Designing a minibinder against a Pyrobaculum YbaK domain protein

The target is a YbaK/aminoacyl-tRNA synthetase-associated domain-containing protein from Pyrobaculum.

Target sequence: MSRISLEDFGEVIRLAEPVRTVKEAARAVGVEEGKIVKTLVVKCGGEFKAYIIRGTKKLDLKKLGCSMATPQEVLNMTGYPVGGVPPVLNIPVYIDIDLLKDEYVYGGGGDDYSLLKFQPRVLVERGVAKPVEL

Starting binder sequence: GVNVESEEYKGKVKIEGVENASEKLDKFIFLLQVYVDDGFLDGAYVKADGDEIEVRVRIKEEEFSFTFTDEEIEEVEKRINKLINELN

Computed backbone of the complex, before any changes:
């Protein structure tokens, strides 16, 4: 599965040390944890989807009627490993409308050595993510 | 093994004896950290002692334990994912 060019949506930041947690990412770029977002891949009624939420928030799988995708399913469906999933994907992407309040946030950049600094509103404006109330 | 109480690793991934961990074990530990950070695990403990790996995970106040080798890491990953989906 071919990857989308992340540079079209933001600044890819290459890191000297790997990061896979909100705390590590926030420290690496010198921002509050609330500026870190995560892209969670789930399976809902046989379909794979992704949700972008603030890193300090928890996705309620039961409320959504979804299950968490396995690491192999994440890789197969997105081309990215768990912990590195960026906010722009070839599967349906939904973004927590709360994130539209921020000018810039930092999300997965494709692997554990990369982050993407991006504008949440750009994803909605370009039709690559749909805003939802979570 | 060592009696590590679940409260000692609540909210984090506690590790012991992993200084010479294989690349597979290192990636597995990072996966557990992602799961804790995402809120799907309440905590995890990893201990390596020779060829034996012990993992404990906390999900919704319950603790689950696995003892395995490097060759079994993928199977344990699937078991933990299944537990997460059954309990969350």
């Amino acid at each position: 599965m071919s990857r989308i060019s992340l540079e079209d949506f933001g600044e890819v930041i290459r890191l000297a040390e790997p990061v896979r947690t909100v705390k590590e990412a926030a420290r690496a770029v010198g921002v509050e944890e609330g500026k870190i977002v995560k892209t969670l891949v789930v399976k809902c009624g046989g379909e794979f989807k992704a949700y972008i939420i603030r890193g300090t928030k928890k996705l309620d799988l039961k409320k959504l009627g979804c299950s968490m995708a396995t690491p192999q399913e994440v890789l197969n469906m997105t081309g990215y490993p768990v912990g590195g999933v960026p906010p722009v994907l070839n599967i349906p992407v939904y973004i927590d409308i709360d994130l539209l309040k921020d000018e810039y946030v930092y999300g997965g950049g494709g692997d554990d050595y990369s982050l993407l600094k991006f504008q949440p509103r750009v994803l909605v404006e370009r039709g690559v993510a749909k805003p939802v109330e979570l | 093994g060592v009696n590590v109480e679940s409260e000692e690793y609540k909210g984090k991934v506690k590790i012991e004896g992993v200084e010479n961990a294989s690349e597979k074990l290192d990636k597995f530990i990072f996966l557990l950290q992602v799961y804790v950070d995402d809120g799907f695990l309440d905590g995890a403990y990893v201990k390596a002692d020779g060829d034996e790996i012990e993992v404990r995970v906390r999900i919704k106040e319950e603790e689950f334990s696995f003892t395995f080798t490097d060759e079994e890491i993928e199977e344990v990953e699937k078991r933990i994912n299944k537990l997460i989906n059954e309990l969350n």

Every structure here is a prediction, and every statement about binding is inferred from those structures, with nothing measured.

Step 1. Binder Asp37 lies against target Thr21 and Val22 and hydrogen-bonds to the Val22 backbone, while binder Asn85 rests on target Ser67 and Met68 and bonds to the Met68 backbone. What do p.Asp37Asn and p.Asn85Glu do together? Prediction: Computed binding goes down sharply, and the starting design remains the current lead. No reliable bound arrangement emerges. Both replacements alter backbone-bonding side chains, so either could be responsible.

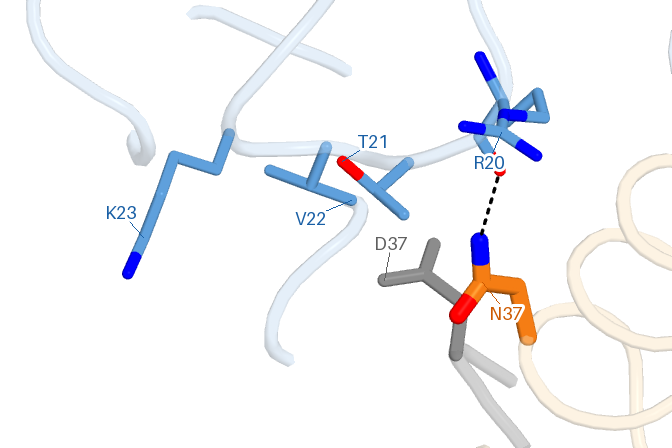
The p.Asp37Asn site near target Thr21 and Val22, with the old side chain gray, the new one orange and target residues blue. The close-ups each come from a single predicted structure, whose polar contacts are dashed; the text counts only contacts that most of the models share.

Step 2. Phe30, in the binder's first helix, leans on target Arg20. How does p.Phe30Arg fare beside that positive charge? Prediction: Computed affinity is about the same, and Phe30 stays. Arg30 still contacts Arg20 and forms a salt bridge with target Asp112, perhaps offsetting the repulsion between the arginines. Binder Asp38 also trades its salt bridge to target Lys38 for contact with target Leu40.

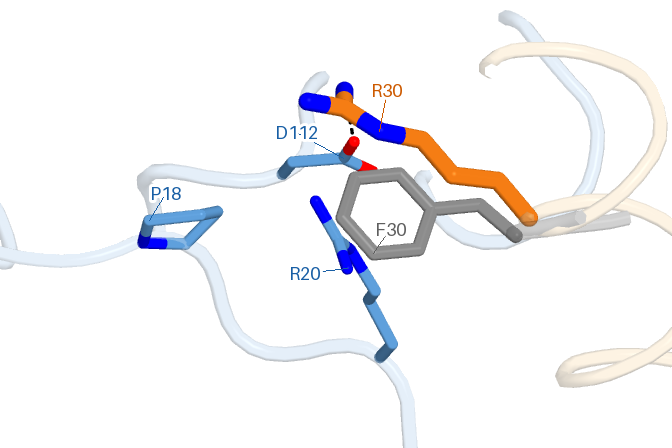
The p.Phe30Arg site with target Pro18, Arg20 and Asp112.

Step 3. Binder Leu31 touches target Pro71 and Val82, and binder Asp37 bonds to the target's Val22 backbone. What follows from p.Leu31Glu with p.Asp37Thr? Prediction: The modelled interaction gets weaker, and neither is kept. The binder's placement is too uncertain to read contacts. A charge facing nonpolar residues could be costly, as could losing the aspartate's hydrogen bond.

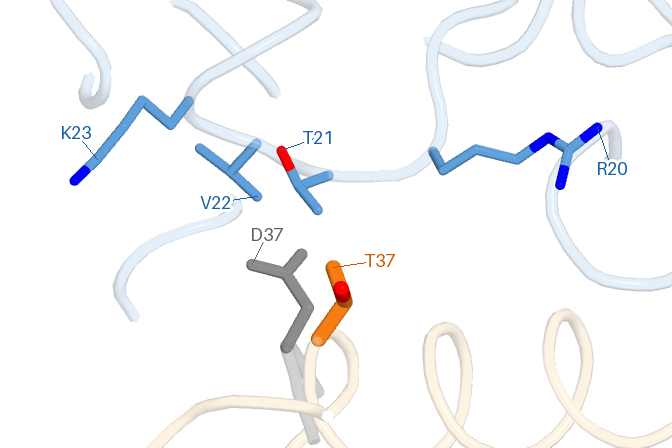
The p.Asp37Thr site with target Arg20, Thr21, Val22 and Lys23.

Step 4. Lys27, in the binder's first helix, has no consistent contact with the target. Does p.Lys27Arg matter? Prediction: Predicted affinity increases, and this design becomes the current lead. Arg27 just grazes target Pro81, Val82 and Asp112. Its longer reach and broad, positive tip may suit the approach to acidic Asp112, although such light contacts explain the gain only partly.

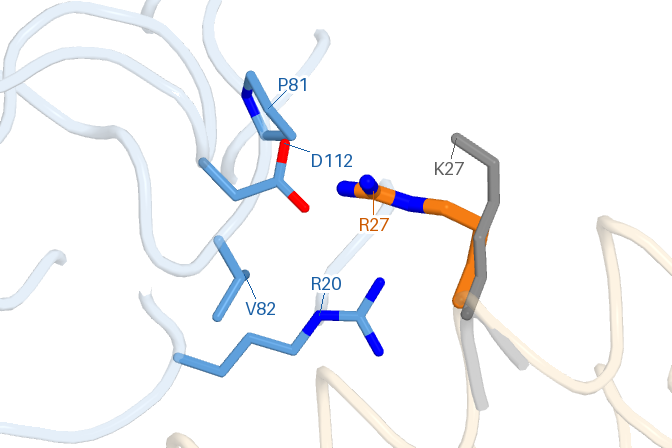
The p.Lys27Arg site with target Arg20, Pro81, Val82 and Asp112.

Step 5. Binder Gln33 rests on target Arg20, and Phe40, in a binder loop, nestles against target Lys58, Leu61 and Met68. What is the effect of p.Gln33Arg and p.Phe40Ser? Prediction: The pair is predicted to weaken binding greatly and is dropped. No dependable complex is modelled. Serine cannot cover a greasy surface as phenylalanine does, and Arg33 may repel Arg20, but these effects cannot be separated.

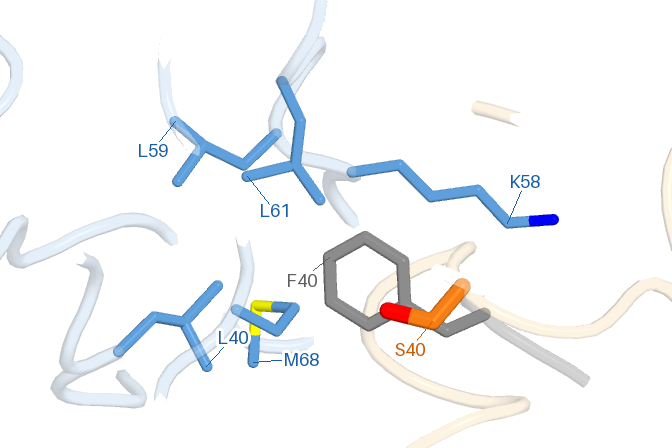
The p.Phe40Ser site with target Leu40, Lys58, Leu61 and Met68.

Step 6. Binder Leu31 meets target Pro71 and Val82, and binder Val34 also meets Val82. How does this patch respond to p.Leu31Trp and p.Val34Asn? Prediction: Predicted affinity falls steeply, leaving the current lead unchanged. Trp31 contacts target Thr70 and Pro71 and bonds to the Ala69 backbone, but leaves Val82, which Asn34 only brushes. Binder Asp37 loses its bond to Val22. Poorer nonpolar cover of Val82 and a shifted fit may outweigh the new contacts.

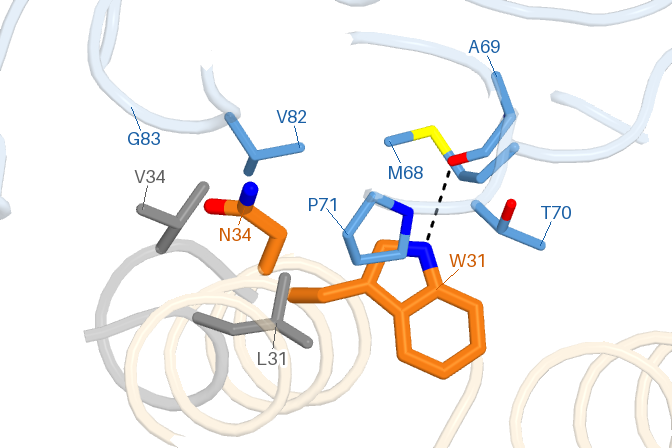
The p.Leu31Trp and p.Val34Asn sites with target Ala69, Thr70, Pro71 and Val82.

Step 7. Glu77, in the binder's second helix, makes only glancing contact with target Pro71. What does p.Glu77Pro bring? Prediction: Computed binding drops by a wide margin, so Glu77 is retained. Pro77 sits against target Thr70 and Pro71, but binder Gly39 and Asn88 lose their hydrogen bonds to target Lys58, and binder Asn85 loses its packing on Met68. Proline lacks the backbone hydrogen a helix uses, so distortion may spread along the interface.

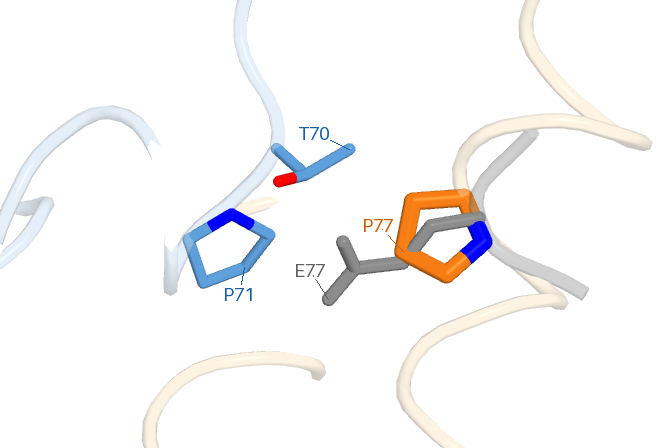
The p.Glu77Pro site with target Thr70 and Pro71, the old binder laid onto the new pose.

Step 8. Tyr35, in the binder's first helix, lies against target Met68. What happens with p.Tyr35Lys? Prediction: The modelled interaction gets much weaker, and the replacement is discarded. The variant finds no trustworthy position on the target. Methionine pairs well with aromatic rings, and a flexible, charged lysine is probably a poor substitute.

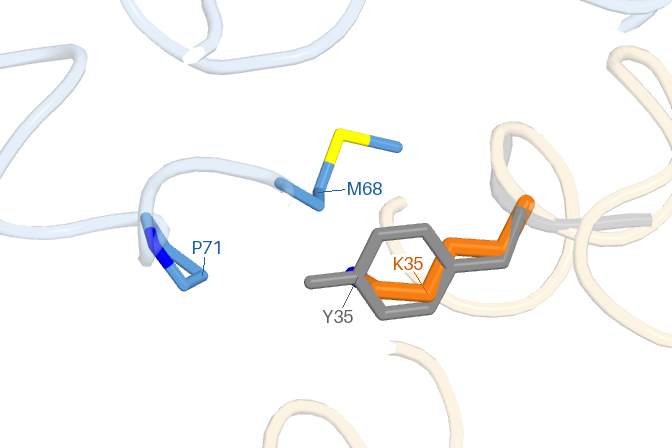
The p.Tyr35Lys site with target Met68 and Pro71, the variant laid onto the earlier design's pose.

Step 9. In the current lead, binder Phe30 contacts target Arg20, Gly83 and Asp112, and binder Asn88 hydrogen-bonds to target Lys58. What comes of p.Phe30Glu with p.Asn88Glu? Prediction: Predicted affinity decreases greatly, and both are set aside. Glu30 forms a salt bridge with Arg20, and Glu88 with Lys58. However, Glu30 sits near like-charged Asp112, and binder Asp26 loses its own bridge to Arg20. The new charge pairs apparently cannot repay what is given up.

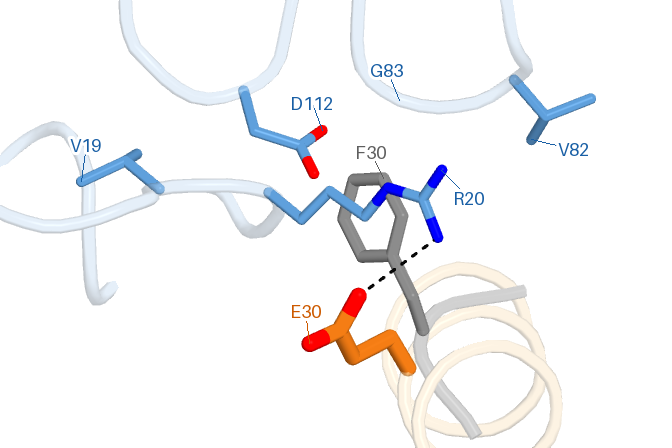
The p.Phe30Glu site with target Arg20, Gly83 and Asp112.

Step 10. Binder Arg27 skims target Pro81, Val82 and Asp112, while binder Gln33 rests on target Arg20. Where do p.Arg27Glu and p.Gln33Glu take the design? Prediction: Computed binding goes down, and the current lead holds. Glu27 has no lasting contact, Glu33 only grazes target Arg20 and Thr21, and the hydrogen bonds from binder Gly39 and Asn88 to target Lys58 disappear. Reversing the charge near Asp112 may contribute, though it is not tested alone.

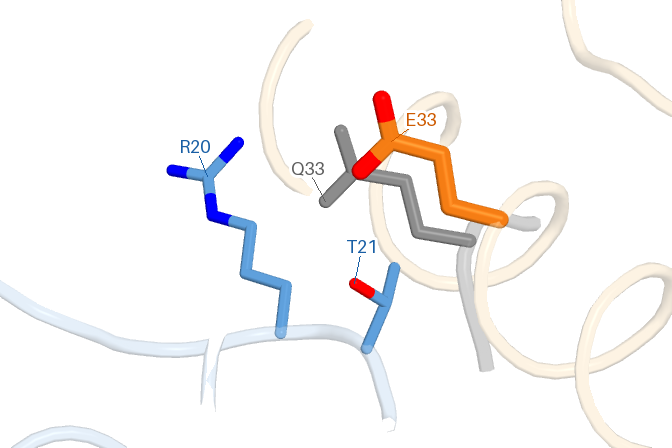
The p.Gln33Glu site with target Arg20 and Thr21.

Step 11. Binder Phe30 spans target Arg20, Gly83 and Asp112. What does p.Phe30Asp do on its own? Prediction: It is predicted to weaken binding severely and is not adopted. Asp30 makes a salt bridge with Arg20 but reaches neither Gly83 nor Asp112. Binder Asp26's bridge to Arg20 and the hydrogen bonds to target Lys58 are lost. Since arginine is tolerated here, the site seems to prefer a large side chain without negative charge.

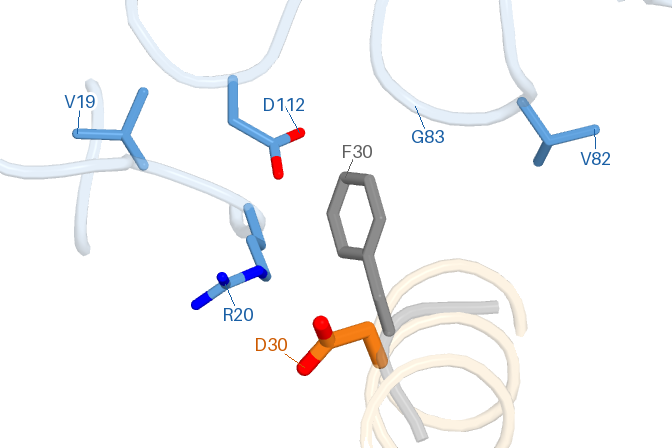
The p.Phe30Asp site with target Arg20, Gly83 and Asp112.

Step 12. Binder Gln33 offers a polar side chain to target Arg20. How does p.Gln33Ile compare? Prediction: Predicted affinity rises, and Ile33 joins Arg27 in the current lead. Ile33 keeps the Arg20 contact, while binder Tyr9 now meets target Thr21 and binder Phe40 meets target Leu40. Isoleucine may suit the hydrocarbon stretch of the arginine side chain. The gain comes even though binder Asp26 loses its salt bridge to Arg20.

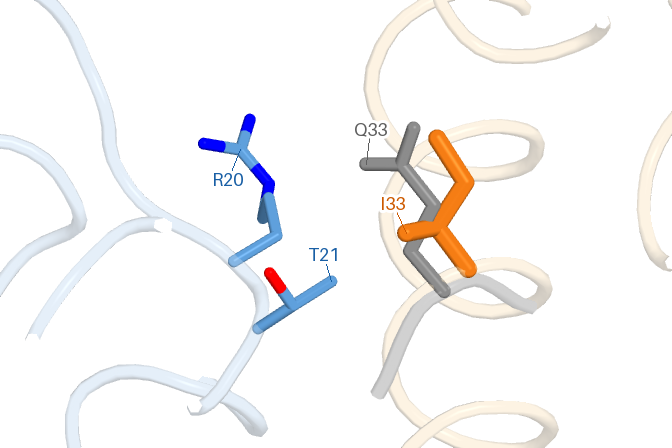
The p.Gln33Ile site with target Arg20 and Thr21.

Step 13. Binder Phe30 now contacts just target Arg20, and binder Tyr35 contacts target Met68. What results from p.Phe30Leu and p.Tyr35Pro? Prediction: The modelled interaction becomes far weaker, so both rings stay. Leu30 still touches Arg20, but Pro35 makes no stable target contact, and binder Val34 and Phe40 lose target Gly83 and Leu40, respectively. Proline probably disturbs the first helix as well as uncovering Met68, though leucine's share is unknown.

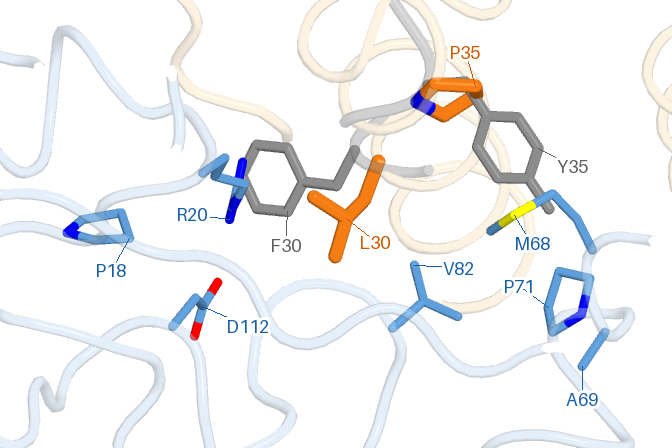
The p.Phe30Leu and p.Tyr35Pro sites with target Arg20, Met68, Pro71 and Val82.

Step 14. Binder Tyr35 still lies on target Met68. What does p.Tyr35Lys do now that Ile33 is present? Prediction: Computed binding again goes down sharply, and tyrosine is kept. This time Lys35 is seen touching Met68, but binder Asp38 loses its salt bridge to target Lys38, and binder Asn81 its bond to the Met68 backbone. Contact alone seems insufficient, and the ring may also help seat its neighbours.

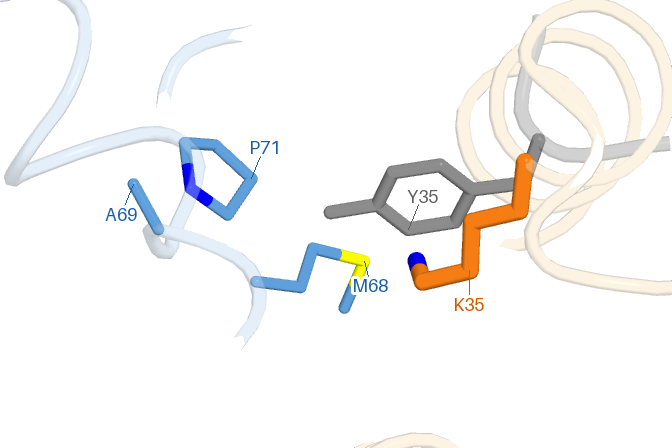
The p.Tyr35Lys site with target Met68, Ala69 and Pro71.

Step 15. Binder Asp38 forms a salt bridge with target Lys38, and Lys60, in a binder loop, sits near like-charged target Lys58. What is the result of p.Asp38Trp with p.Lys60Gln? Prediction: The modelled interaction gets stronger, and both enter the current lead. Trp38 spreads over target Lys38, Leu40 and Val82, while Gln60 makes no regular contact. Broad nonpolar packing and relief of repulsion could each help, and this step cannot divide the credit.

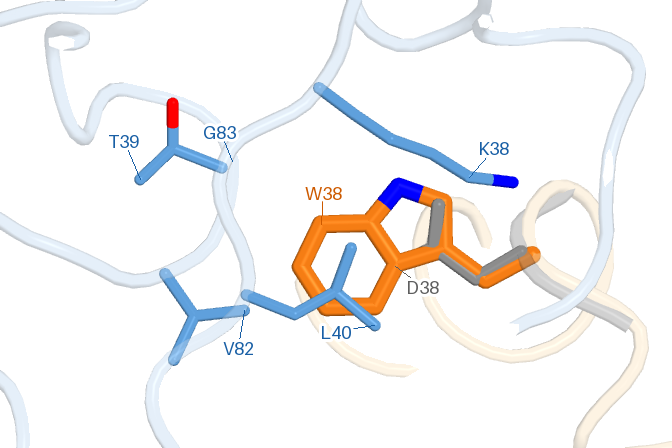
The p.Asp38Trp site with target Lys38, Leu40 and Val82.

Step 16. Asn85, in the binder's second helix, touches target Ser67 and Met68 and bonds to the Met68 backbone. How does p.Asn85His perform? Prediction: Predicted affinity decreases, so Asn85 remains. His85 keeps the Ser67 contact but loses both the packing and the hydrogen bond at Met68. Asparagine's compact amide probably has the right geometry for that backbone.

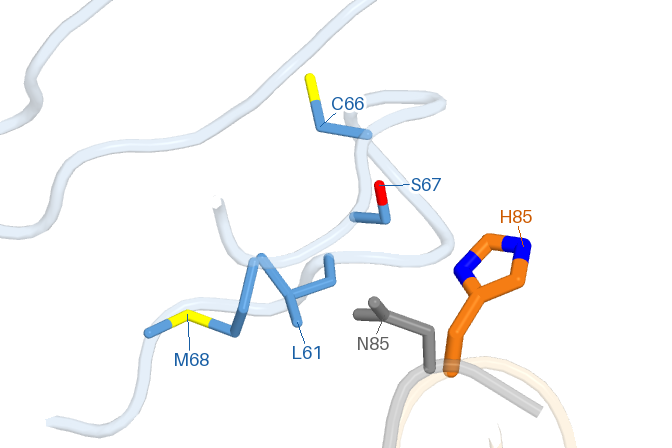
The p.Asn85His site with target Ser67 and Met68.

Step 17. Binder Gly39 makes a backbone hydrogen bond with target Lys58, and binder Asn88 also bonds to that lysine. What do p.Gly39Tyr and p.Asn88Trp change? Prediction: Together they are predicted to weaken binding, and neither is carried forward. Tyr39 keeps the backbone bond and packs against target Thr56, Lys57 and Lys58, while Trp88 contacts Lys58 without a hydrogen bond. That missing bond, or strain in a loop deprived of glycine, may outweigh the added surface.

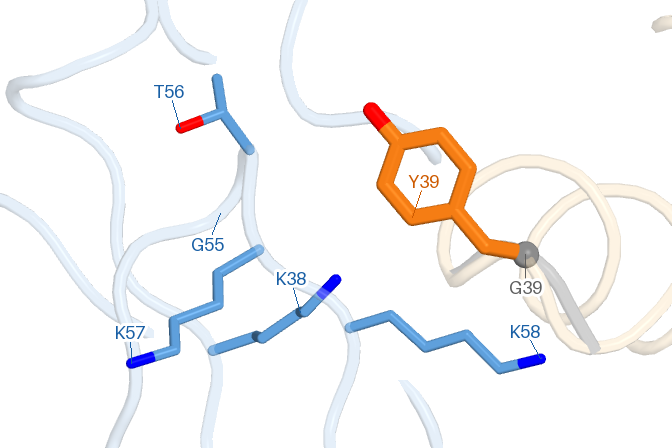
The p.Gly39Tyr site with target Thr56, Lys57 and Lys58.

Step 18. Tyr9, in a binder loop, touches target Thr21, and binder Leu31 touches target Pro71 and Val82. How do p.Tyr9Leu and p.Leu31Val work out? Prediction: Computed binding goes up, and the current lead takes both. Leu9 keeps Thr21, and Val31 keeps Val82 but releases Pro71. Binder Asn3 gains a backbone hydrogen bond with target Arg20, binder Glu8 meets Thr21, and binder Arg27 forms a salt bridge with target Asp112. One or both smaller side chains may let the binder settle closer.

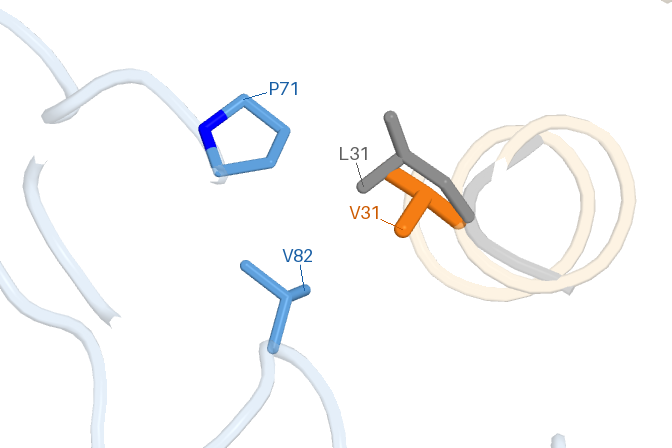
The p.Leu31Val site with target Pro71 and Val82.

Step 19. Binder Trp38 covers target Lys38, Leu40, Met68 and Val82, and binder Asn85 contacts target Ser67 and bonds to the Met68 backbone. What follows p.Trp38Asn and p.Asn85Glu? Prediction: Predicted affinity falls a long way, and the current lead stands. Asn38 only skims target Lys38, Leu40 and Lys58, and Glu85 retains just Ser67. Both positions thus let go of Met68, and both losses plausibly contribute.

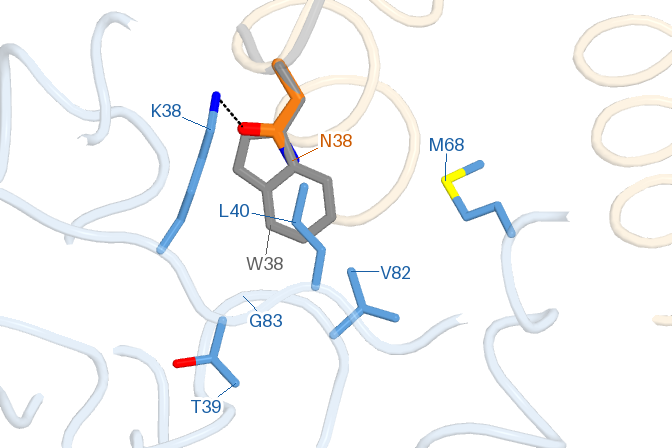
The p.Trp38Asn site with target Lys38, Leu40, Met68 and Val82.

The best design is the one from step 18, carrying p.Tyr9Leu, p.Lys27Arg, p.Leu31Val, p.Gln33Ile, p.Asp38Trp and p.Lys60Gln. Its predicted binding is much stronger than the starting design's, and its interface is modelled with confidence.

Final binder sequence: GVNVESEELKGKVKIEGVENASEKLDRFIFVLIVYVDWGFLDGAYVKADGDEIEVRVRIQEEEFSFTFTDEEIEEVEKRINKLINELN

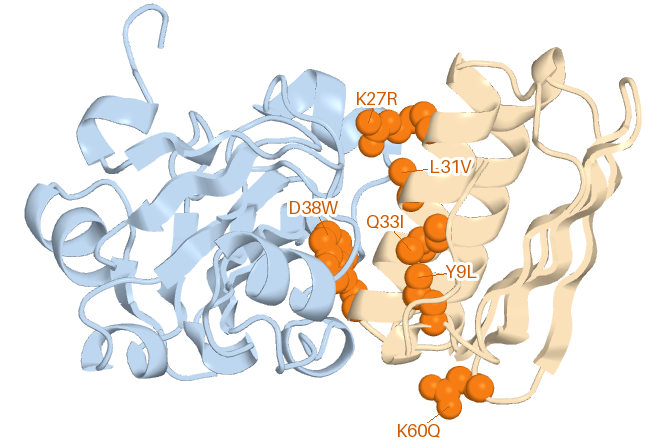
The whole final complex, with the target pale blue, the binder pale orange and side chains that differ from the start as orange spheres.

The predictions favor nonpolar cover for target Leu40, Leu61, Met68 and Val82, supplied by aromatic side chains at binder positions 35, 38 and 40 and a small hydrophobic one at 31. Beside target Arg20 they favor a large side chain such as phenylalanine at binder position 30 and isoleucine at 33, with arginine at 27 reaching target Asp112.

Around that packing, the favored binder keeps compact hydrogen-bonding residues: Asp37 for the target's Val22 backbone, Asn81 and Asn85 for its Met68 backbone, and Gly39 and Asn88 for its Lys58. Leucine at binder position 9 covers target Thr21, and neutral Gln60 avoids a like charge near target Lys58.

The predictions argue against an acid at binder position 30, even one that forms a salt bridge, and against lysine at 35, histidine at 85 and proline within the helices. Those preferences draw on single replacements, as do the ones for Arg27 and Ile33. The rest depend on paired replacements or modelled contacts and are less certain.